# A nanobody against a Xanthomonadales methyltransferase

The target is methylated-DNA--protein-cysteine methyltransferase from Xanthomonadales.

Target sequence: MLTRNMKSTPTTPEQRILAAIRAVPRGQVAGYGAIARRAGLPGRARLVARILGQNEDPGLPWHRILRSDGRIAFPPESAEFAEQCRRLRADGVEPRNGRVRMPEDEGTLDAALWAPR

Starting nanobody (VHH), numbered sequentially along the chain: QVQLVESGGGLVQPGGSLRLSCAASGFFFYLSDINWVRQPPGKGLEWVSAIYGLDGTTYYADSVEGRFTIIRDNDKKMVYLQMTSLKTEDTAVYYCARVRGDSEPSDASGIDPEGQGTQVTVSS

The two are predicted to dock like this:
């Protein structure tokens, strides 16, 4: 029996999504779809957004999760948009007009035409 | 504190119109998926409609499609249900509720109403 550590083996879709979000380090960002894929739930970007929206853990790095084109999901005039920008800047990531440069593995989604490996 | 407060119910005649409101607070409204469900007299909960938070995609039960419209107002943190061409079978207590966990929006078994609901009565 493999023992990884005390609570490190998430079994539900929610647990896998939260773990994937927590794994995004300071200074990096990920798309909702990329989090879904990392959680073993390809095509479930809307579920990722729902789980983020229900989150009660203040330490979750929700601000690192963006649309795949780098856009912040909140309305530009909202307090949530402003707070996400503030947190991203504290991480050393600069949003411009509500858009952040996305990692190259988000381009795998664009370039691969959804081709599995 | 998560709160979802329904209002706007009332007595209408068949063929009439009514708009229900759902005031939301205490959670990331913009990312939340919201349902309307209803409980007809003497029956269990019935799923009516849903709107996704991320992309605003809407879904409707077959019985209401074409007559009801779910609307999200992000500025006011409100969800509405615009009802037209009302029928006596639309009589129910209507609730808005978050879609919880990994449940499907159209699966009423995963939906627990969080408010008191608002009564809609369609009667001639």
């Amino acid at each position: 029996m493999l023992t990884r550590n005390m609570k490190s083996t998430p079994t539900t879709p929610e647990q896998r999504i939260l773990a994937a979000i927590r794994a995004v380090p300071r200074g990096q960002v990920a798309g909702y779809g990329a989090i879904a894929r990392r959680a073993g739930l390809p095509g479930r970007a809307r579920l990722v957004a729902r789980i983020l929206g229900q989150n009660e853990d203040p330490g979750l790095p929700w601000h690192r999760i963006l649309r795949s084109d780098g856009r912040i999901a909140f309305p530009p005039e909202s307090a949530e948009f402003a707070e996400q920008c503030r947190r991203l800047r504290a991480d050393g990531v600069e949003p411009r007009n509500g858009r952040v440069r996305m990692p190259e593995d988000e381009g795998t989604l664009d370039a691969a035409l959804w081709a599995p490996r | 504190q998560v709160q979802l407060v329904e209002s706007g119910g009332g007595l209408v005649q068949p063929g009439g119109s009514l708009r229900l409101s759902c005031a939301a607070s205490g959670f990331f409204f913009y990312l939340s998926d919201i349902n309307w469900v209803r409980q007809p007299p003497g029956k269990g909960l019935e799923w009516v409609s849903a709107i996704y938070g991320l992309d605003g995609t809407t879904y409707y039960a077959d019985s209401v499609e074409g007559r009801f419209t779910i609307i999200r107002d992000n500025d006011k943190k409100m969800v509405y249900l615009q009802m037209t061409s009302l029928k006596t079978e639309d009589t129910a207590v209507y609730y808005c509720a978050r879609v919880r966990g990994d449940s499907e929006p159209s699966d009423a078994s995963g939906i627990d109403p969080e408010g008191q609901g608002t009564q809609v009565t369609v009667s001639s």

All structures here are computed, and the effects on binding drawn from them are estimates that no experiment has tested.

## The Trp62 patch and the helix carrying target Arg50

Phe28→Tyr + Tyr59→Lys + Ser103→Tyr is predicted to bind worse than the starting design, which remains the baseline. Binder Phe28 lies against target Gly53, Trp62 and Glu80, and the more polar tyrosine loses Trp62. Binder Tyr59 hydrogen-bonds to target Arg46, whereas lysine, which shares the arginine's positive charge, finds no lasting partner. Position 103 keeps its backbone hydrogen bond to target Arg50. Either lost contact could contribute to the decline.

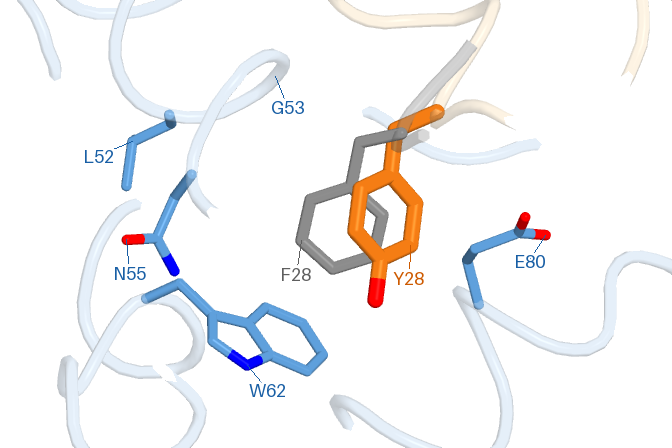
Phe28→Tyr, with the old side chain in gray, the new one in orange, and target residues including Gly53, Trp62 and Glu80 in blue. These views use one predicted model apiece and draw its polar contacts as dashes; a bond that most other predictions lack is treated as absent in the text.

With Phe27→Ser + Gly101→Met, the nanobody is predicted to bind far worse. In the baseline, binder Phe27 only grazes target Gly53, while Gly101 forms backbone hydrogen bonds with target Arg50 and Gln54. The variant cannot be placed reliably on the target. A side chain at 101 may obstruct the close approach that glycine allows, although this pair does not separate the two replacements.

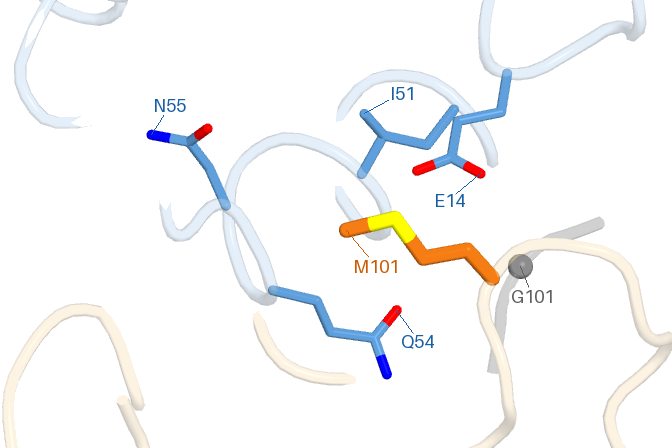
Gly101→Met beside target Glu14, Ile51, Gln54 and Asn55.

Arg100→Asn, on its own, is predicted to bind worse. Binder Arg100 brushes target Gln54, and the shorter, neutral asparagine has no persistent contact. Elsewhere, binder Leu54 stops packing against target Arg46. Length or positive charge at 100 may help position the binder, even though the residue itself touches little.

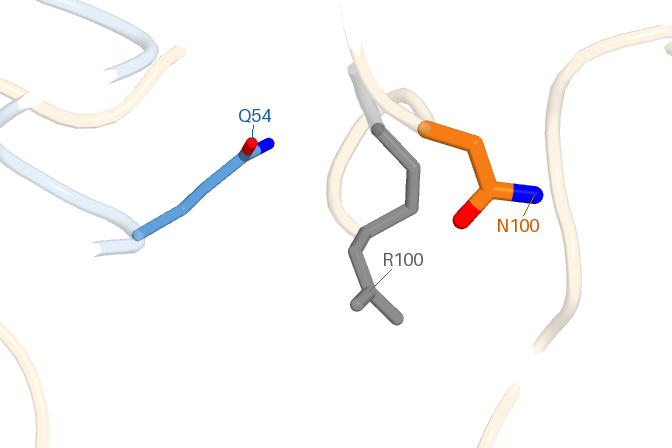
Arg100→Asn next to target Gln54.

## Around target Arg46, Leu47 and Gln54

The variant Leu54→Val + Asp55→Phe is predicted to bind much worse than the baseline. Binder Leu54 nestles among target Tyr32, Ala45, Arg46 and Ala49 and has a backbone hydrogen bond to Arg67. Its neighbor Asp55 forms a salt bridge with target Arg46. No dependable pose emerges for the variant. Shortening the leucine and removing the negative charge are both plausible causes.

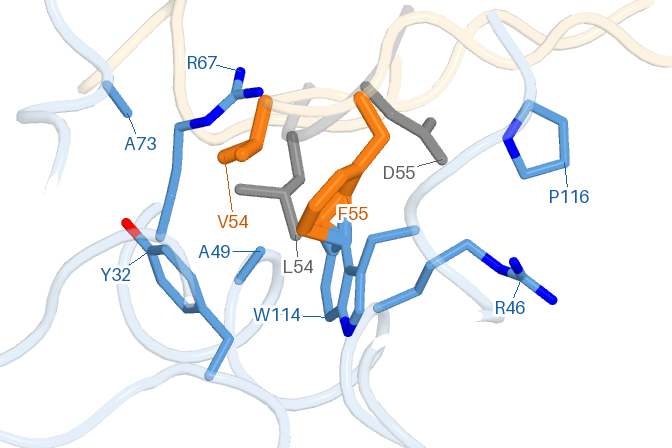
Leu54→Val + Asp55→Phe among target residues including Tyr32, Arg46, Ala49 and Arg67.

Phe27→Ser + Arg98→Tyr + Pro105→Tyr is also predicted to bind far worse. The original residues make only glancing contact with target Gly53, Gln54 and Arg50, respectively, and the variant's placement is uncertain, so the contacts do not explain the loss. The replacements may disturb the shape of the binder's loops.

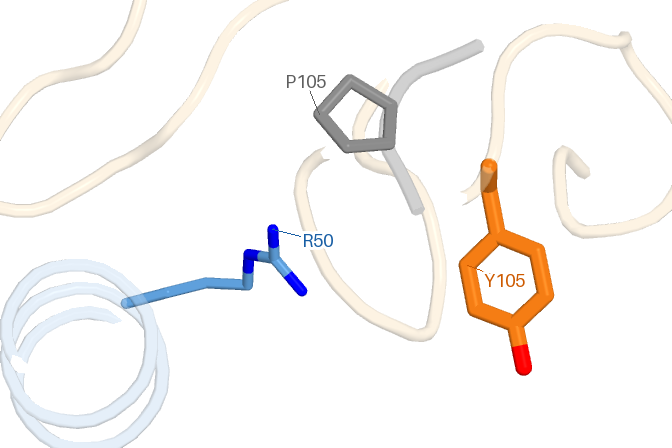
Pro105→Tyr near target Arg50, with the variant superimposed on the baseline's pose.

Arg100→Lys + Asp102→Thr is predicted to bind better and becomes the baseline. Lysine keeps a long, positive side chain at 100, along with the light touch on target Gln54. Binder Asp102 rests against target Pro13 and Leu47, while threonine rests against Glu14 and Leu47. Elsewhere, binder Thr57 gains contact with target Arg46, and binder Phe28 and Leu31 lose target Trp62 and Leu52, respectively. A neutral residue seems a reasonable neighbor for a glutamate and a leucine, but neither replacement can be credited alone.

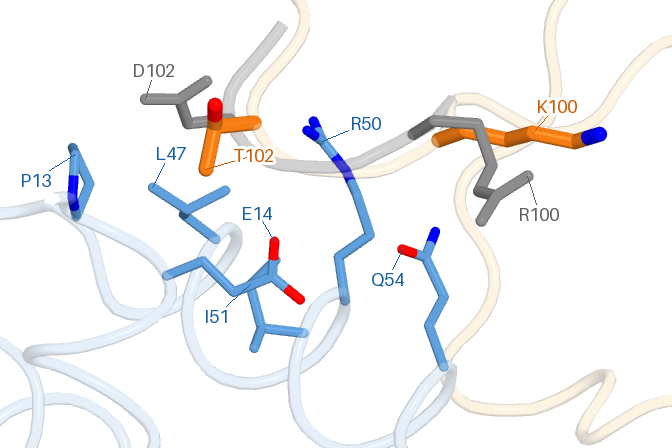
Arg100→Lys + Asp102→Thr with target Pro13, Glu14, Leu47 and Gln54 among the residues shown.

## The target's Phe74 patch and Glu14 edge

Adding Phe28→Met + Pro105→Ile + Ser106→Asn gives a design predicted to bind better, and all three replacements join the baseline. Flexible, nonpolar Met28 meets the same target residues as the phenylalanine: Gly53, Phe74 and Glu80. Binder position 105 still only skims target Arg50, and 106 still has no steady partner. The unchanged contacts leave the gain unexplained.

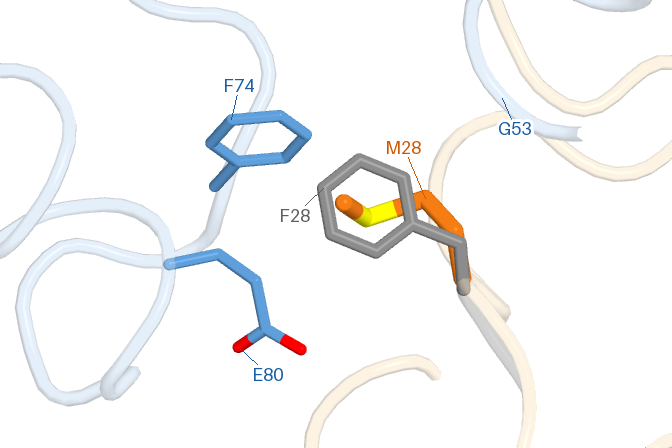
Phe28→Met against target Gly53, Phe74 and Glu80.

Tyr30→Phe + Leu31→Phe + Thr102→Glu is predicted to bind far worse. Binder position 30 loses target Ser78, while the larger ring at 31 adds target Tyr32 and Leu52 to its contacts. Binder Glu102 leaves target Leu47 for Pro13 and hydrogen-bonds to the backbone of Glu14, bringing two negative side chains close together. Target Glu80 gains a salt bridge with binder Lys77 and loses binder Met28. Crowding at 31 or repulsion at 102 may outweigh the added contacts.

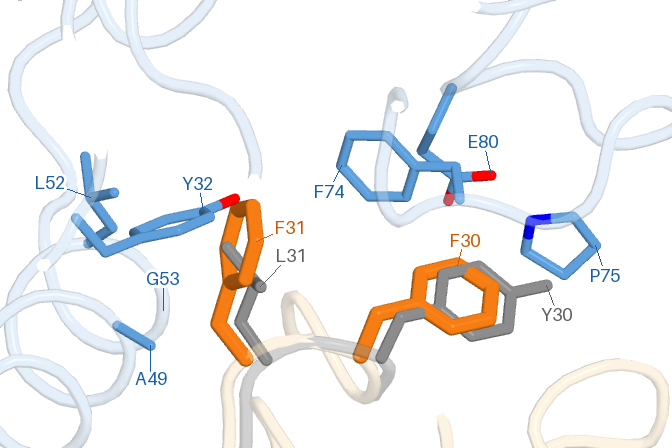
Tyr30→Phe + Leu31→Phe amid target residues including Tyr32, Leu52, Phe74 and Pro75.

With Gly101→Trp alone, the design is predicted to bind far worse. Glycine's backbone hydrogen bonds tie this binder loop to target Arg50 and Gln54, and with tryptophan there is no trustworthy pose. Together with the earlier methionine variant, this suggests that the position needs glycine's small size or backbone freedom.

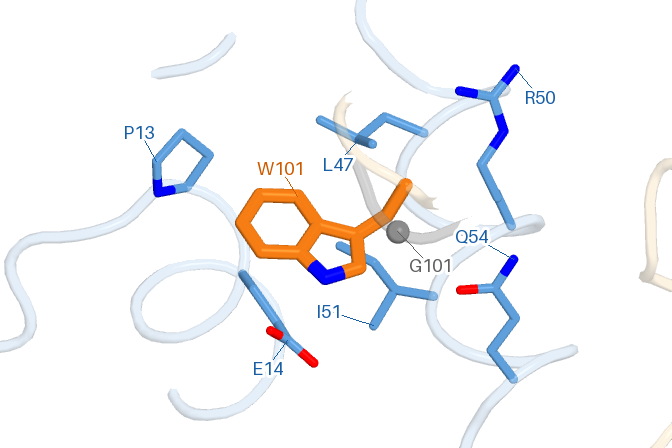
Gly101→Trp near target residues including Leu47, Arg50, Ile51 and Gln54.

The reversion Thr102→Asp is predicted to bind about as well as the baseline, which keeps threonine. Aspartate retains target Glu14 and Leu47, adds Pro13, and hydrogen-bonds to the Glu14 backbone, but sits close to that residue's negative charge. These effects may cancel. The result cautions against attributing the earlier gain to threonine alone, or the Glu102 variant's loss to charge alone.

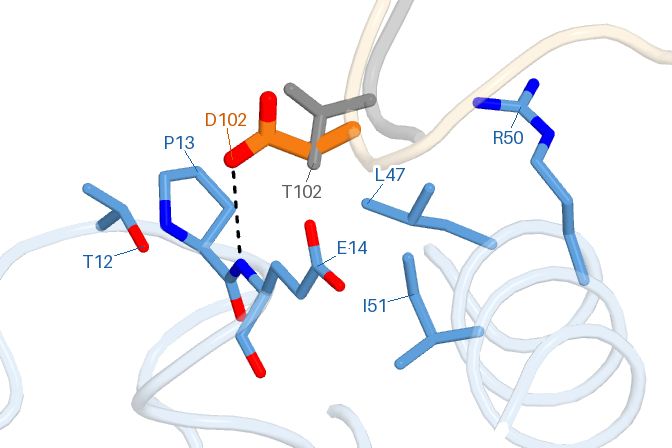
Thr102→Asp with nearby target residues, including Pro13, Glu14 and Leu47.

## Target Arg50, Arg46 and the Phe74 loop

Asp33→Tyr is predicted to bind much worse. Binder Asp33 packs against target Arg50 and forms a salt bridge with it, whereas tyrosine gives up both and hydrogen-bonds to target Arg46. The changes spread: binder Leu54 trades target Tyr32 and Ala45 for Ala73, binder Met28 trades target Glu80 for Trp62, and binder Lys77 pairs with Glu80. A bulky neutral ring appears to be a poor substitute for a compact negative charge facing Arg50.

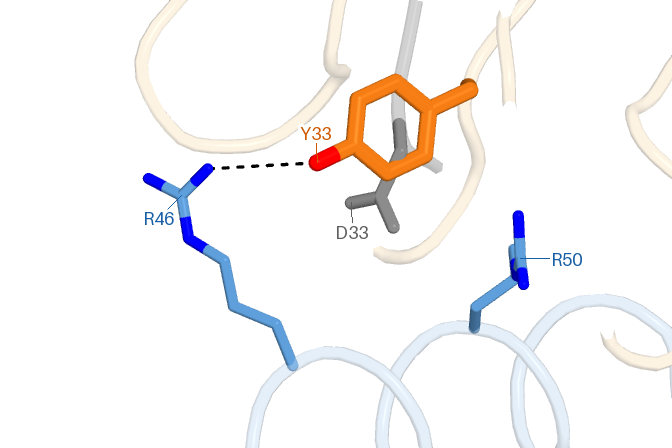
Asp33→Tyr beside target Arg46 and Arg50.

The single replacement Tyr30→Ala is predicted to bind better and is carried into the baseline. Tyrosine spans target Phe74, Pro75, Ser78 and Glu80, while alanine touches only Phe74. Around it, binder Met28 moves from target Glu80 to Trp62, binder Leu31 gains target Tyr32, and binder Asn74 gains target Pro75. Binder Thr57 loses its packing and hydrogen bond with target Arg46. Removing the ring probably lets neighboring residues settle more favorably, so a side chain with many contacts is not necessarily helping.

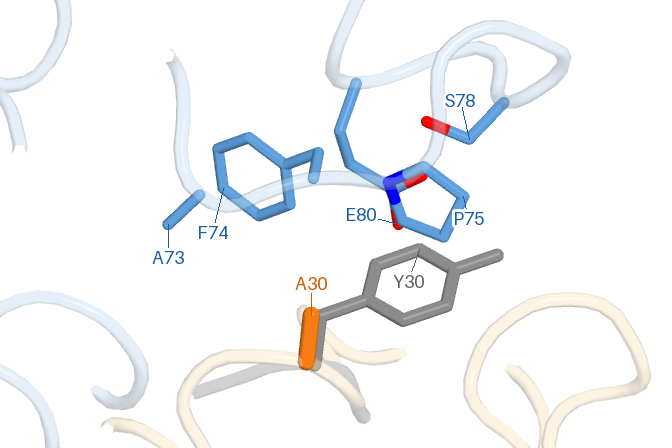
Tyr30→Ala facing target Ala73, Phe74, Pro75, Ser78 and Glu80.

Combining Met28→Phe + Leu31→Phe + Ser103→Gly yields a variant predicted to bind far worse. Binder Phe28 adds target Glu80, and Phe31 exchanges target Ala49 for Leu52. Binder Gly103 preserves the backbone hydrogen bond to target Arg50, and Thr57 regains its hydrogen bond to target Arg46. Both variants containing Phe31 fare badly, hinting that a ring fits poorly against this helix, though neither isolates it. Glycine at 103 could also loosen its loop.

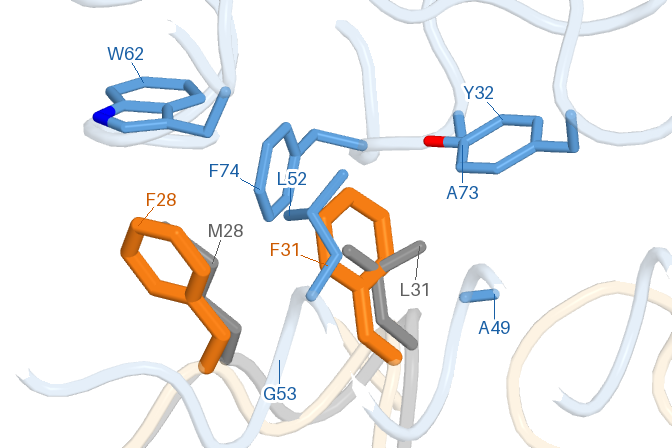
Met28→Phe + Leu31→Phe with target residues including Ala49, Leu52, Trp62 and Phe74.

Phe29→Tyr + Leu54→Ile is predicted to bind worse. Neither ring at binder position 29 has a stable contact with the target. Isoleucine at 54 keeps target Tyr32, Arg46 and Ala49 and the backbone bond to Arg67, but loses Ala45. Binder Thr57 again hydrogen-bonds to target Arg46. Branching nearer the backbone may fill this site less well than leucine does, in keeping with the valine variant, but both came with a second replacement.

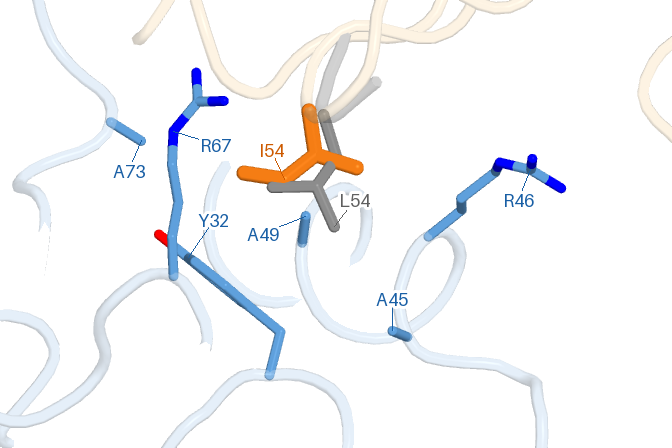
Leu54→Ile among target Tyr32, Ala45, Arg46, Ala49, Arg67 and Ala73.

With Ala30→Leu, the nanobody is predicted to bind far worse. Leucine keeps target Phe74 and reaches Ala73, and binder Thr57 gains a hydrogen bond to target Arg46, so no lost contact accounts for the drop. Since alanine outperforms both leucine and tyrosine, the likely preference beside this target loop is for a small side chain.

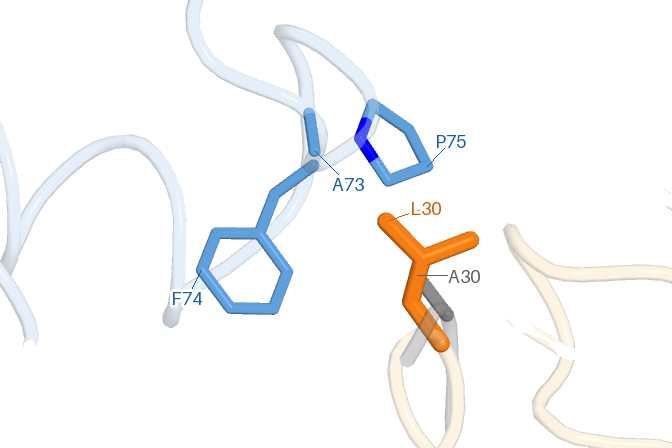
Ala30→Leu next to target Ala73, Phe74 and Pro75.

## Around target Gly53 and Gln54

The double reversion Met28→Phe + Lys100→Arg is predicted to bind about equally well, leaving the baseline unchanged. Phenylalanine keeps target Gly53, Trp62 and Phe74 and adds Leu52 and Glu80. Arginine, like lysine, only brushes target Arg50 and Gln54. Unless opposing effects cancel, both positions accept either residue, which points toward Phe31 or Gly103 as the trouble in the variant that combined them with Phe28.

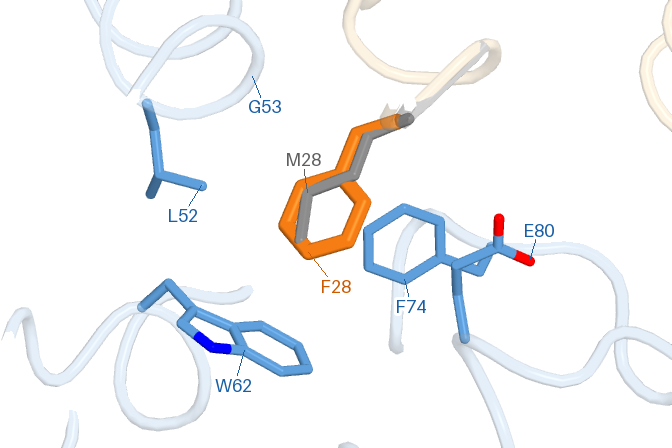
Met28→Phe against target Leu52, Gly53, Trp62, Phe74 and Glu80.

Phe29→Lys + Val99→Tyr is predicted to bind much worse. Binder Val99 sits against target Arg50 and makes a backbone hydrogen bond to Gln54, while binder Phe29 has no regular target partner. The variant has no convincing bound arrangement. Tyrosine may crowd Arg50, or lysine may unsettle a loop that phenylalanine supports from within.

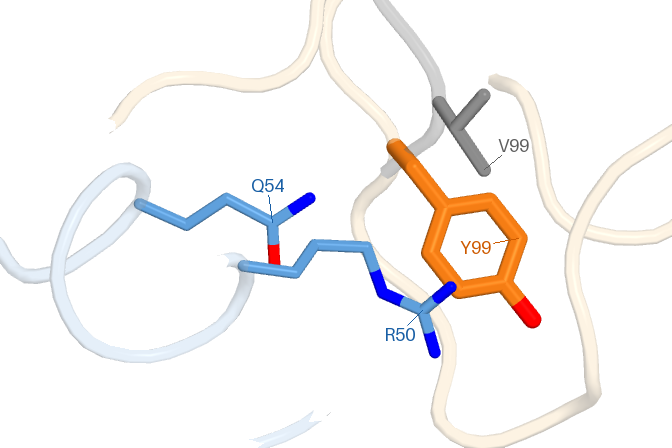
Val99→Tyr beside target Arg50 and Gln54.

## The whole interface

The best design carries Phe28→Met + Tyr30→Ala + Arg100→Lys + Asp102→Thr + Pro105→Ile + Ser106→Asn. It is predicted to bind far better than the start, and its interface is modeled with confidence.

Its sequence: QVQLVESGGGLVQPGGSLRLSCAASGFMFALSDINWVRQPPGKGLEWVSAIYGLDGTTYYADSVEGRFTIIRDNDKKMVYLQMTSLKTEDTAVYYCARVKGTSEINDASGIDPEGQGTQVTVSS

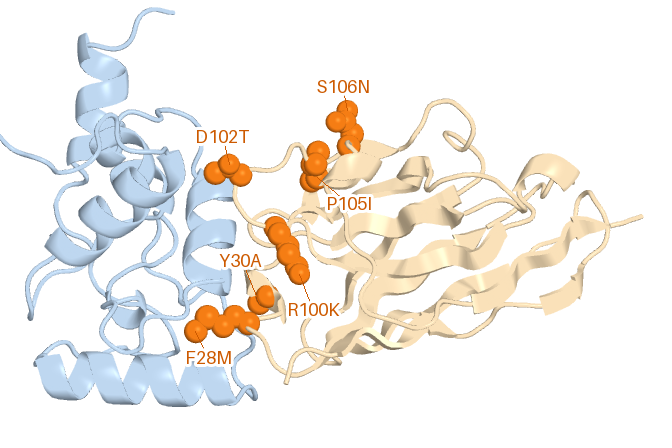
The final complex, with the target in pale blue, the binder in pale orange, and side chains that differ from the start as orange spheres.

The predictions favor a binder that meets the target's Arg46 and Arg50 with compact negative side chains. Binder Asp33 pairs with Arg50, and binder Asp55 pairs with Arg46, with Tyr52 packed alongside. Binder Val99, Gly101 and Ser103 add backbone hydrogen bonds along target Arg50 and Gln54, and 101 is best left as glycine.

For nonpolar packing, the models favor keeping binder Leu31 and Leu54 against target Tyr32 and Ala49, methionine or phenylalanine at 28 by target Trp62, and a small alanine at 30 against target Phe74. At the margin, binder position 100 suits a long, positive lysine or arginine over asparagine, and 102 accepts threonine or aspartate.

The clearest things to avoid, each predicted from single replacements, are bulk at 30 or 101 and an aromatic ring in place of Asp33. Rings at 31, 55 or 99, valine or isoleucine at 54, and serine at 27 also look unfavorable, though that evidence comes only from combined replacements.